# Shaping a nanobody against a cupin protein

The target is a cupin type-2 domain-containing protein from Pseudonocardiaceae.

Target sequence: MRTTTPLISRAADGKEAVKPDGTAVRYHLFPEYEIHWNELPDGVTQQWHHHDTIEETVYVVAGRMLLHWREDGQERTEELGAGDVARLGTAPHTWENRSGDPVRFIVFKLVLDGVDKREIFRNDKQLD

Starting nanobody, numbered sequentially rather than by an antibody scheme: EVQLVESGGGLVQAGGSLRLSCVASGISISNDVLAWYRQPPGNERDWVATILGSSTGYADSVKGRFTVSRDNAKNTLYLQMNSLEPEDTATYYCWDSAAYIWGQGTLVTVSS

Every structure and outcome here comes from computational prediction, not from an experiment.

## The CDR2 and CDR3 loops

The first candidate pairs p.Ile51Gln with p.Tyr100Val. The nanobody's Ile51 grazes target Val18, while its Tyr100 rests on target Ala62 and hydrogen-bonds to the target backbone at Gly63 and Pro102. The pair is predicted to bind far more weakly than the starting design, which remains the incumbent, the best design so far. No reliable pose emerges to suggest which mutation is responsible.

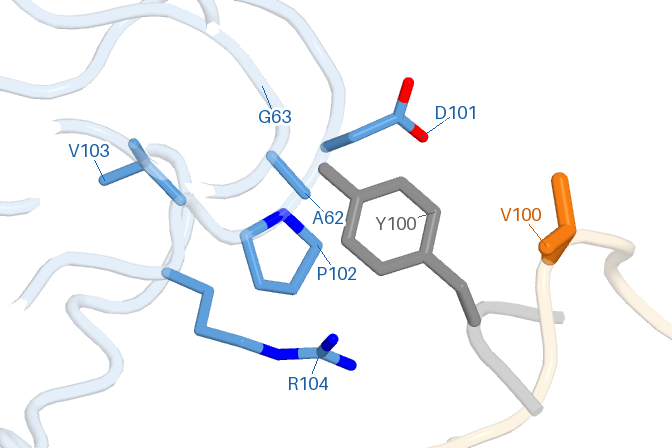
The p.Tyr100Val mutation overlaid on the earlier pose near target Ala62, Gly63 and Pro102, with the old side chain gray, the new one orange and target residues blue. Only one of the repeated predictions is pictured each time, with dashes for its possible hydrogen bonds; the text goes by what most predictions agree on, which may be fewer bonds.

Next come p.Gly53Pro, p.Gly57Asp and p.Ser97Asp. The two CDR2 glycines brush target Glu16 and Val18, respectively, and Ser97 in CDR3 hydrogen-bonds to target Glu39. Together the mutations are predicted to impair binding severely, and the pose is uncertain. Aspartate may repel that glutamate, and replacing glycines may strain CDR2.

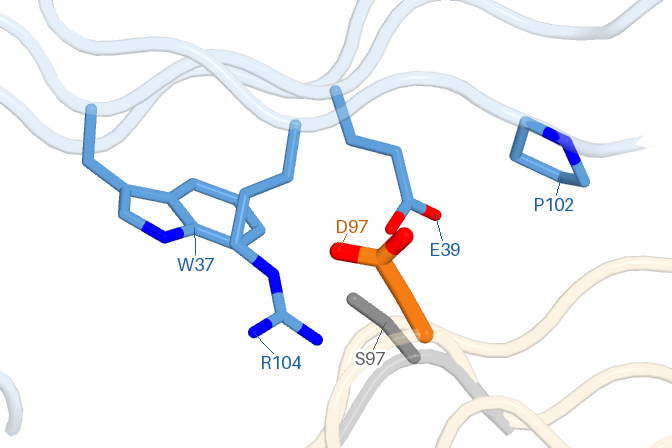
The p.Ser97Asp mutation on the earlier pose, with target Trp37, Glu39 and Arg104.

Another candidate combines p.Leu52Asp, p.Ser97Ala and p.Ala98Asp. Leu52 lies against target Glu16, Ala24 and Arg26, Ser97 bonds to target Glu39, and Ala98 just reaches target Arg104. This design is predicted to bind much more weakly. It cannot be placed with confidence, though losing both a nonpolar contact and a hydroxyl is a plausible cause.

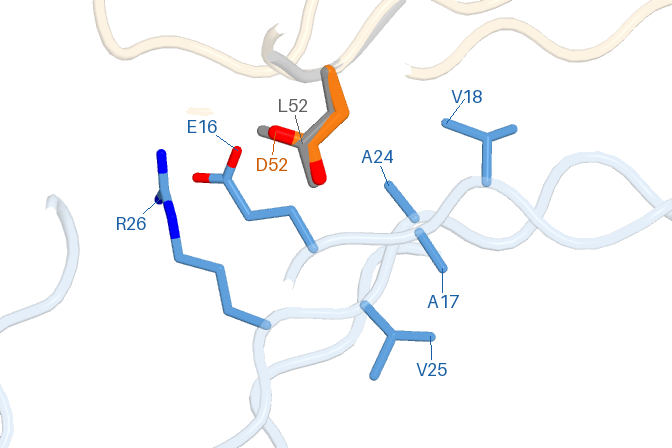
The p.Leu52Asp mutation on the earlier pose, beside target Glu16, Ala24 and Arg26.

On its own, p.Trp95Lys replaces a CDR3 tryptophan that hydrogen-bonds to target Glu39 and leans on target Pro102. The mutation is predicted to impair binding, leaving no dependable pose. Lysine could in principle pair with glutamate, so the broad, flat ring probably matters here.

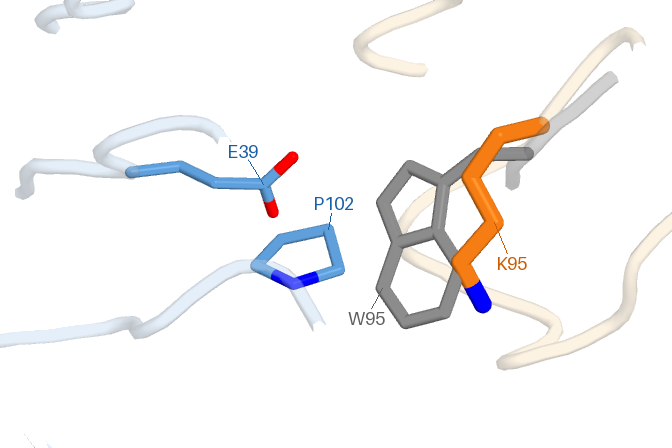
The p.Trp95Lys mutation with target Glu39 and Pro102.

## Along the target strand from Glu16 to Val18

With p.Leu52Gly, the nanobody sheds the side chain that meets target Glu16, Ala24 and Arg26. The candidate is predicted to bind far more weakly. Its placement is unresolved, but glycine presumably leaves a gap and loosens the loop.

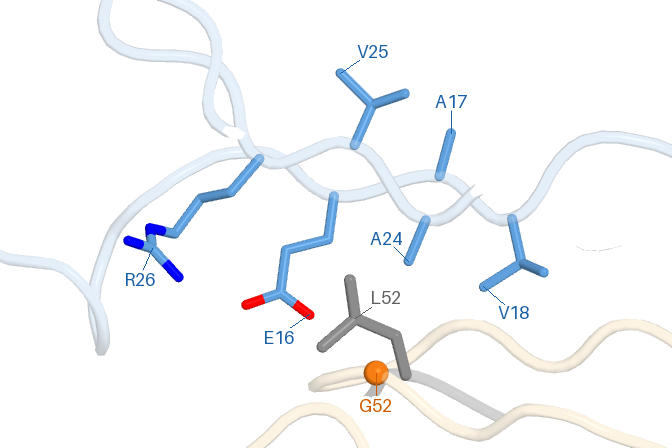
The p.Leu52Gly mutation with target Glu16, Ala24 and Arg26.

The mutation p.Thr56Leu alters a residue that only skims target Val18. Predicted binding is essentially unchanged, so the incumbent stays. Leucine skims the same valine, suggesting that this position contributes little.

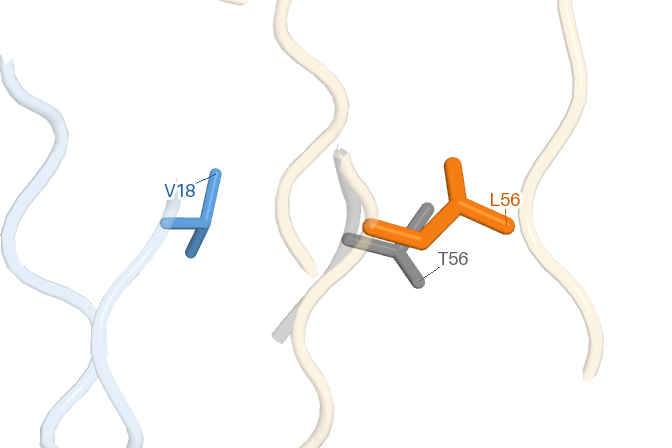
The p.Thr56Leu mutation beside target Val18.

Three neighbors change in p.Thr50Arg, p.Ile51Leu and p.Leu52Glu. Thr50 sits against target Val18, Ile51 grazes it, and Leu52 covers target Glu16, Ala24 and Arg26. The combination is predicted to impair binding greatly. There is no trustworthy pose, but two new charges may suit the target's Val18 and Ala24 poorly.

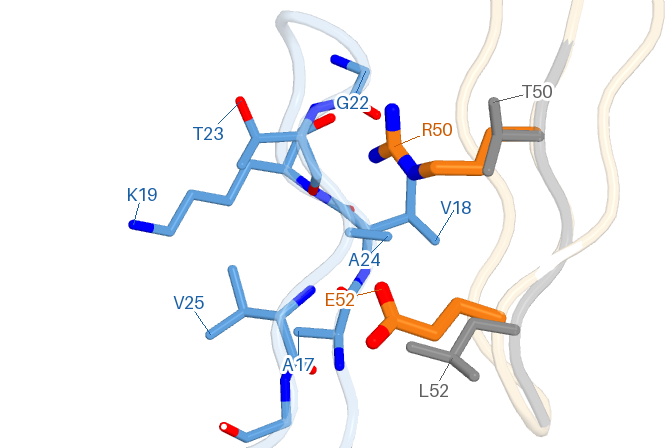
The p.Leu52Glu and p.Thr50Arg mutations on the earlier pose, with target Val18, Ala24 and Arg26.

Taken alone, p.Leu52Glu changes just that leucine over target Glu16, Ala24 and Arg26. This candidate is predicted to bind more weakly than the incumbent, and its pose is unclear. Any attraction to target Arg26 is perhaps outweighed by burying a charge near target Glu16.

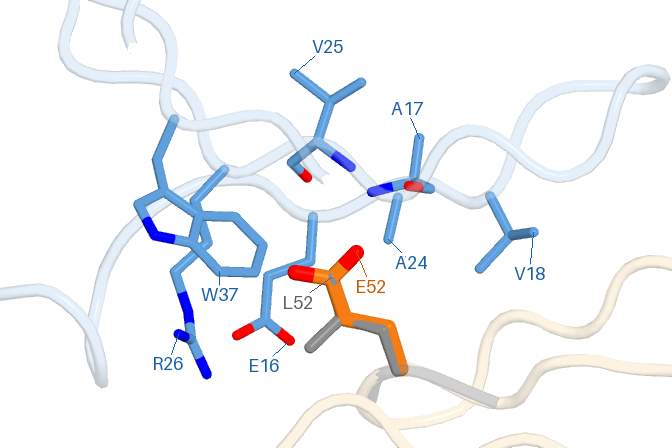
The p.Leu52Glu mutation on the earlier pose, among target Glu16, Ala24 and Arg26.

The next pair is p.Ser55Trp and p.Ser97Glu. Ser55 nestles against target Ala17 and Val18, hydrogen-bonding to the latter's backbone, while Ser97 bonds to target Glu39. The result is predicted to bind much more weakly. No convincing pose is found; both serines may occupy spaces too tight for larger side chains.

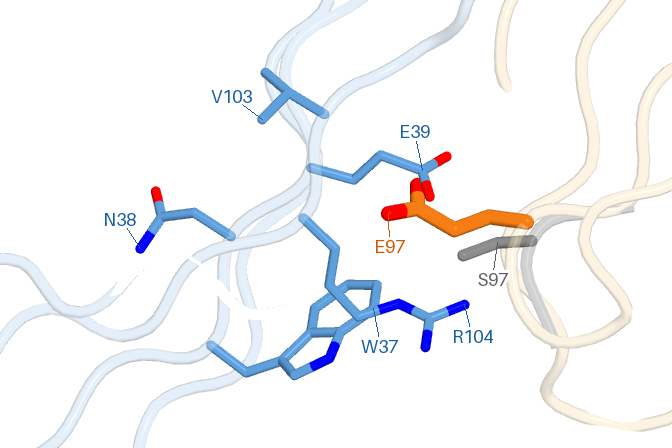
The p.Ser97Glu mutation on the earlier pose, near target Trp37, Glu39 and Arg104.

Another pairing joins p.Asp32Asn with p.Leu52Trp. Asp32, in CDR1, has no consistent target contact, whereas Leu52 meets target Glu16, Ala24 and Arg26. This candidate is predicted to bind more tightly and becomes the incumbent.

Trp52 keeps the leucine's partners, adds target Val25 and Trp37, and hydrogen-bonds to target Glu16. Elsewhere, bonds from Asn31 to target Arg26 and from Tyr100 to target Gly63 disappear. The ring's wider coverage is a likely reason for the gain, although Asn32 may contribute indirectly.

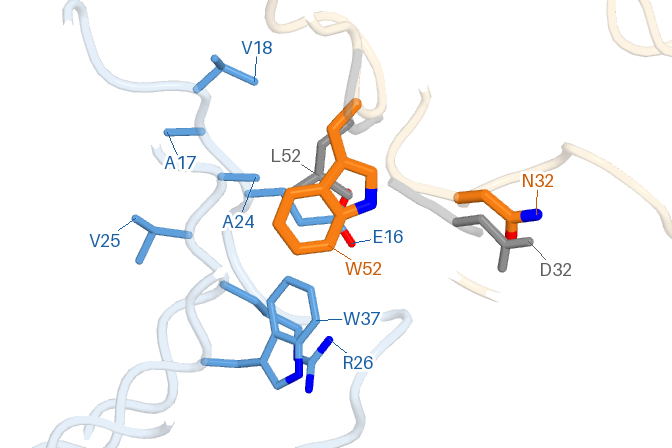
The p.Leu52Trp and p.Asp32Asn mutations with target Glu16, Val25, Arg26 and Trp37.

Onto that design go p.Trp52Met, p.Gly53Lys and p.Thr56Leu. Trp52 spans the patch just described, while Gly53 and Thr56 lightly touch target Glu16 and Val18, respectively. The trio is predicted to improve binding greatly, and all three carry forward.

Met52 fits against target Glu16, Val18 and Ala24. Lys53 hydrogen-bonds to the backbone of target Ala12, and the backbones of Lys53 and Ser54 both bond to target Glu16. Asn31 regains its bond to target Arg26 and Trp47 reaches target Val18, though Val33 loses target Ala24 and Tyr37 loses target Asp42.

CDR2 seems to settle more closely along the strand. Leu56 still only skims the target and was neutral alone, which points toward Met52, Lys53 or both.

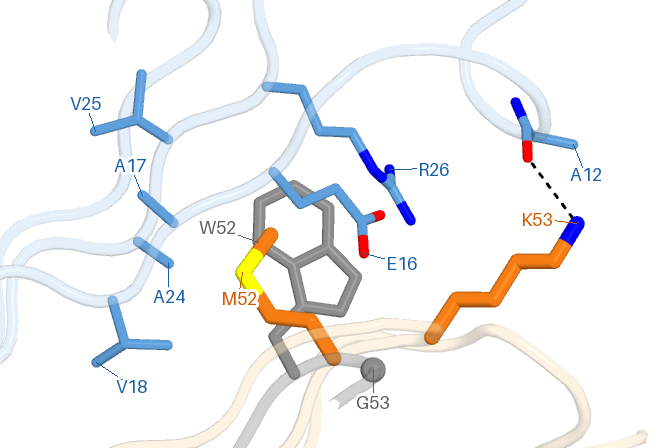
The p.Trp52Met and p.Gly53Lys mutations with target Ala12, Glu16, Val18 and Ala24.

The adjoining serines change in p.Ser54Lys and p.Ser55Phe. Ser54 bonds to target Glu16 through both backbone and side chain; Ser55 touches target Glu16 and Ala17 and bonds to the backbone of target Val18. Against the new incumbent, this pair is predicted to bind far more weakly.

Lys54 keeps only the backbone bond, Phe55 merely rests on target Glu16, and the nanobody's Glu44 comes near the like-charged target Asp42. Losing both hydroxyls probably loosens CDR2's hold.

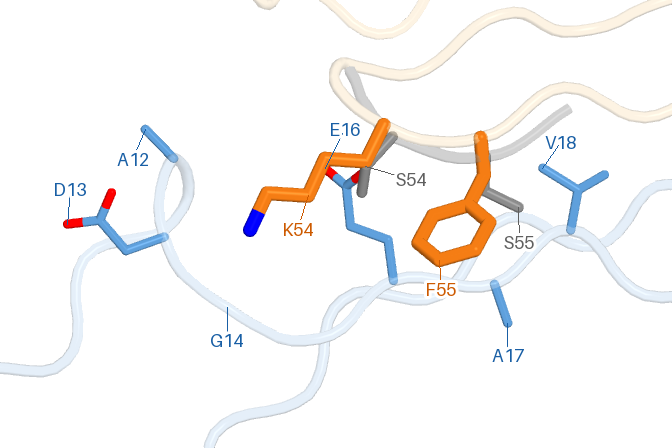
The p.Ser55Phe and p.Ser54Lys mutations with target Glu16, Ala17 and Val18.

## Around target Glu39 and Arg104

In CDR3, p.Tyr100Ser replaces a tyrosine that, in the incumbent, lies on target Ala62 and bonds to the target backbone at Gly63 and Pro102. The mutation is predicted to improve binding and is kept.

Ser100 hydrogen-bonds to target Arg104, and Trp95 now presses against that arginine too, while Trp47 loses touch with target Asp21. The smaller residue may let CDR3 gather around the arginine, more than repaying the tyrosine's lost contacts.

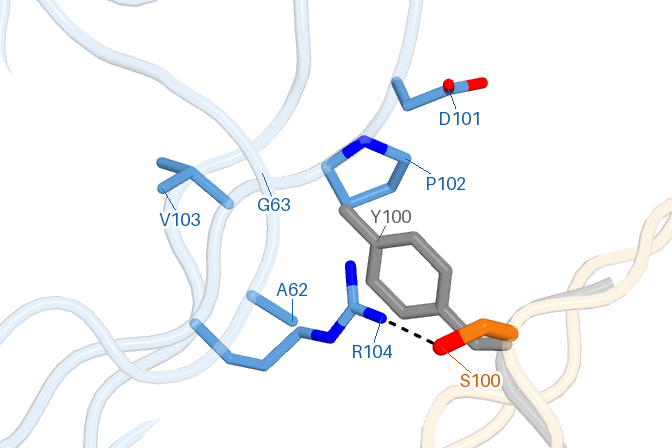
The p.Tyr100Ser mutation with target Ala62, Gly63, Pro102 and Arg104.

Next, p.Ser97Arg replaces the serine bonded to target Glu39. It is predicted to impair binding sharply. Arg97 lies against target Glu39 and Arg104 without that bond, and approaches the positive target Arg26. Contacts from Asn31, Val33 and Trp95 to target Arg26, Trp37 and Arg104, respectively, are lost. Bulk and repulsion likely outweigh any pull from the glutamate.

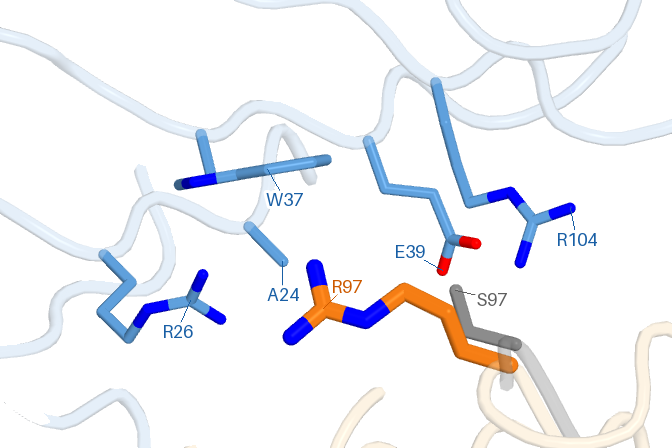
The p.Ser97Arg mutation among target Arg26, Glu39 and Arg104.

Combining p.Ser55Glu with p.Ser97Ala changes the serines bonded to the target's Val18 backbone and Glu39, respectively. The candidate is predicted to bind much more weakly.

Both bonds vanish: Glu55 only rests on target Glu16, while Ala97 touches target Trp37 and bonds through its backbone to target Arg104. Trp95 loses that arginine, and Glu44 nears target Asp42. The missing hydroxyls may explain the drop, but their effects cannot be separated.

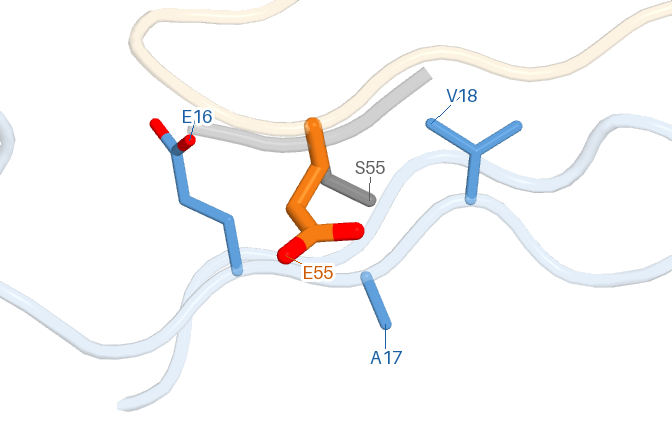
The p.Ser55Glu mutation with target Glu16, Ala17 and Val18.

With p.Ser97Tyr, the serine bonded to target Glu39 gives way to a hydroxyl carried on a ring. This is predicted to impair binding severely.

Tyr97 lies against target Trp37 and Glu39 and makes a backbone bond to target Arg104, but forms no bond to the glutamate. Again Trp95 loses the arginine and Glu44 approaches target Asp42. Apparently the hydroxyl needs serine's short reach.

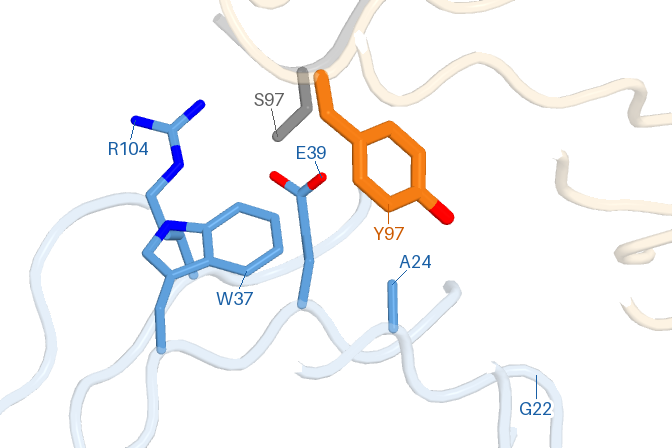
The p.Ser97Tyr mutation with target Trp37, Glu39 and Arg104.

## The whole interface

The best design carries p.Asp32Asn, p.Leu52Met, p.Gly53Lys, p.Thr56Leu and p.Tyr100Ser. It is predicted to bind far more tightly than the starting nanobody, with a confidently modelled interface.

Final sequence: EVQLVESGGGLVQAGGSLRLSCVASGISISNNVLAWYRQPPGNERDWVATIMKSSLGYADSVKGRFTVSRDNAKNTLYLQMNSLEPEDTATYYCWDSAASIWGQGTLVTVSS

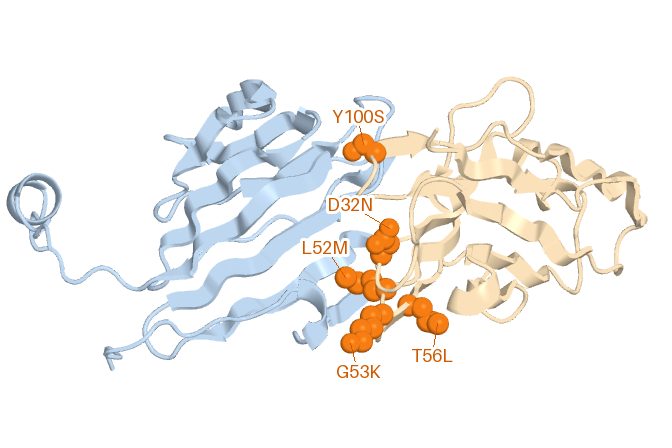
The final complex, with the target pale blue, the nanobody pale orange and side chains that differ from the start as orange spheres.

Along the target's Glu16 to Val18 strand, the predictions favor a sizable, mostly nonpolar side chain at nanobody position 52, with methionine alongside Lys53 faring best. They also favor keeping the small hydrogen-bonding serines at 54 and 55, although these were changed only in combinations. Position 56 accepts threonine or leucine.

Around target Glu39, Pro102 and Arg104, they favor the ring of nanobody Trp95 and short hydroxyl side chains at 97 and 100. The nanobody's framework residues Tyr37, Trp47 and Trp102 also make contact, but were never varied.

The changes to avoid, on these predictions, are glycine or an acid at 52, lysine at 95, and bulky or charged residues at 97 and probably 55. On this surface, close fit and well-placed hydrogen bonds appear to count for more than simply offering an opposite charge.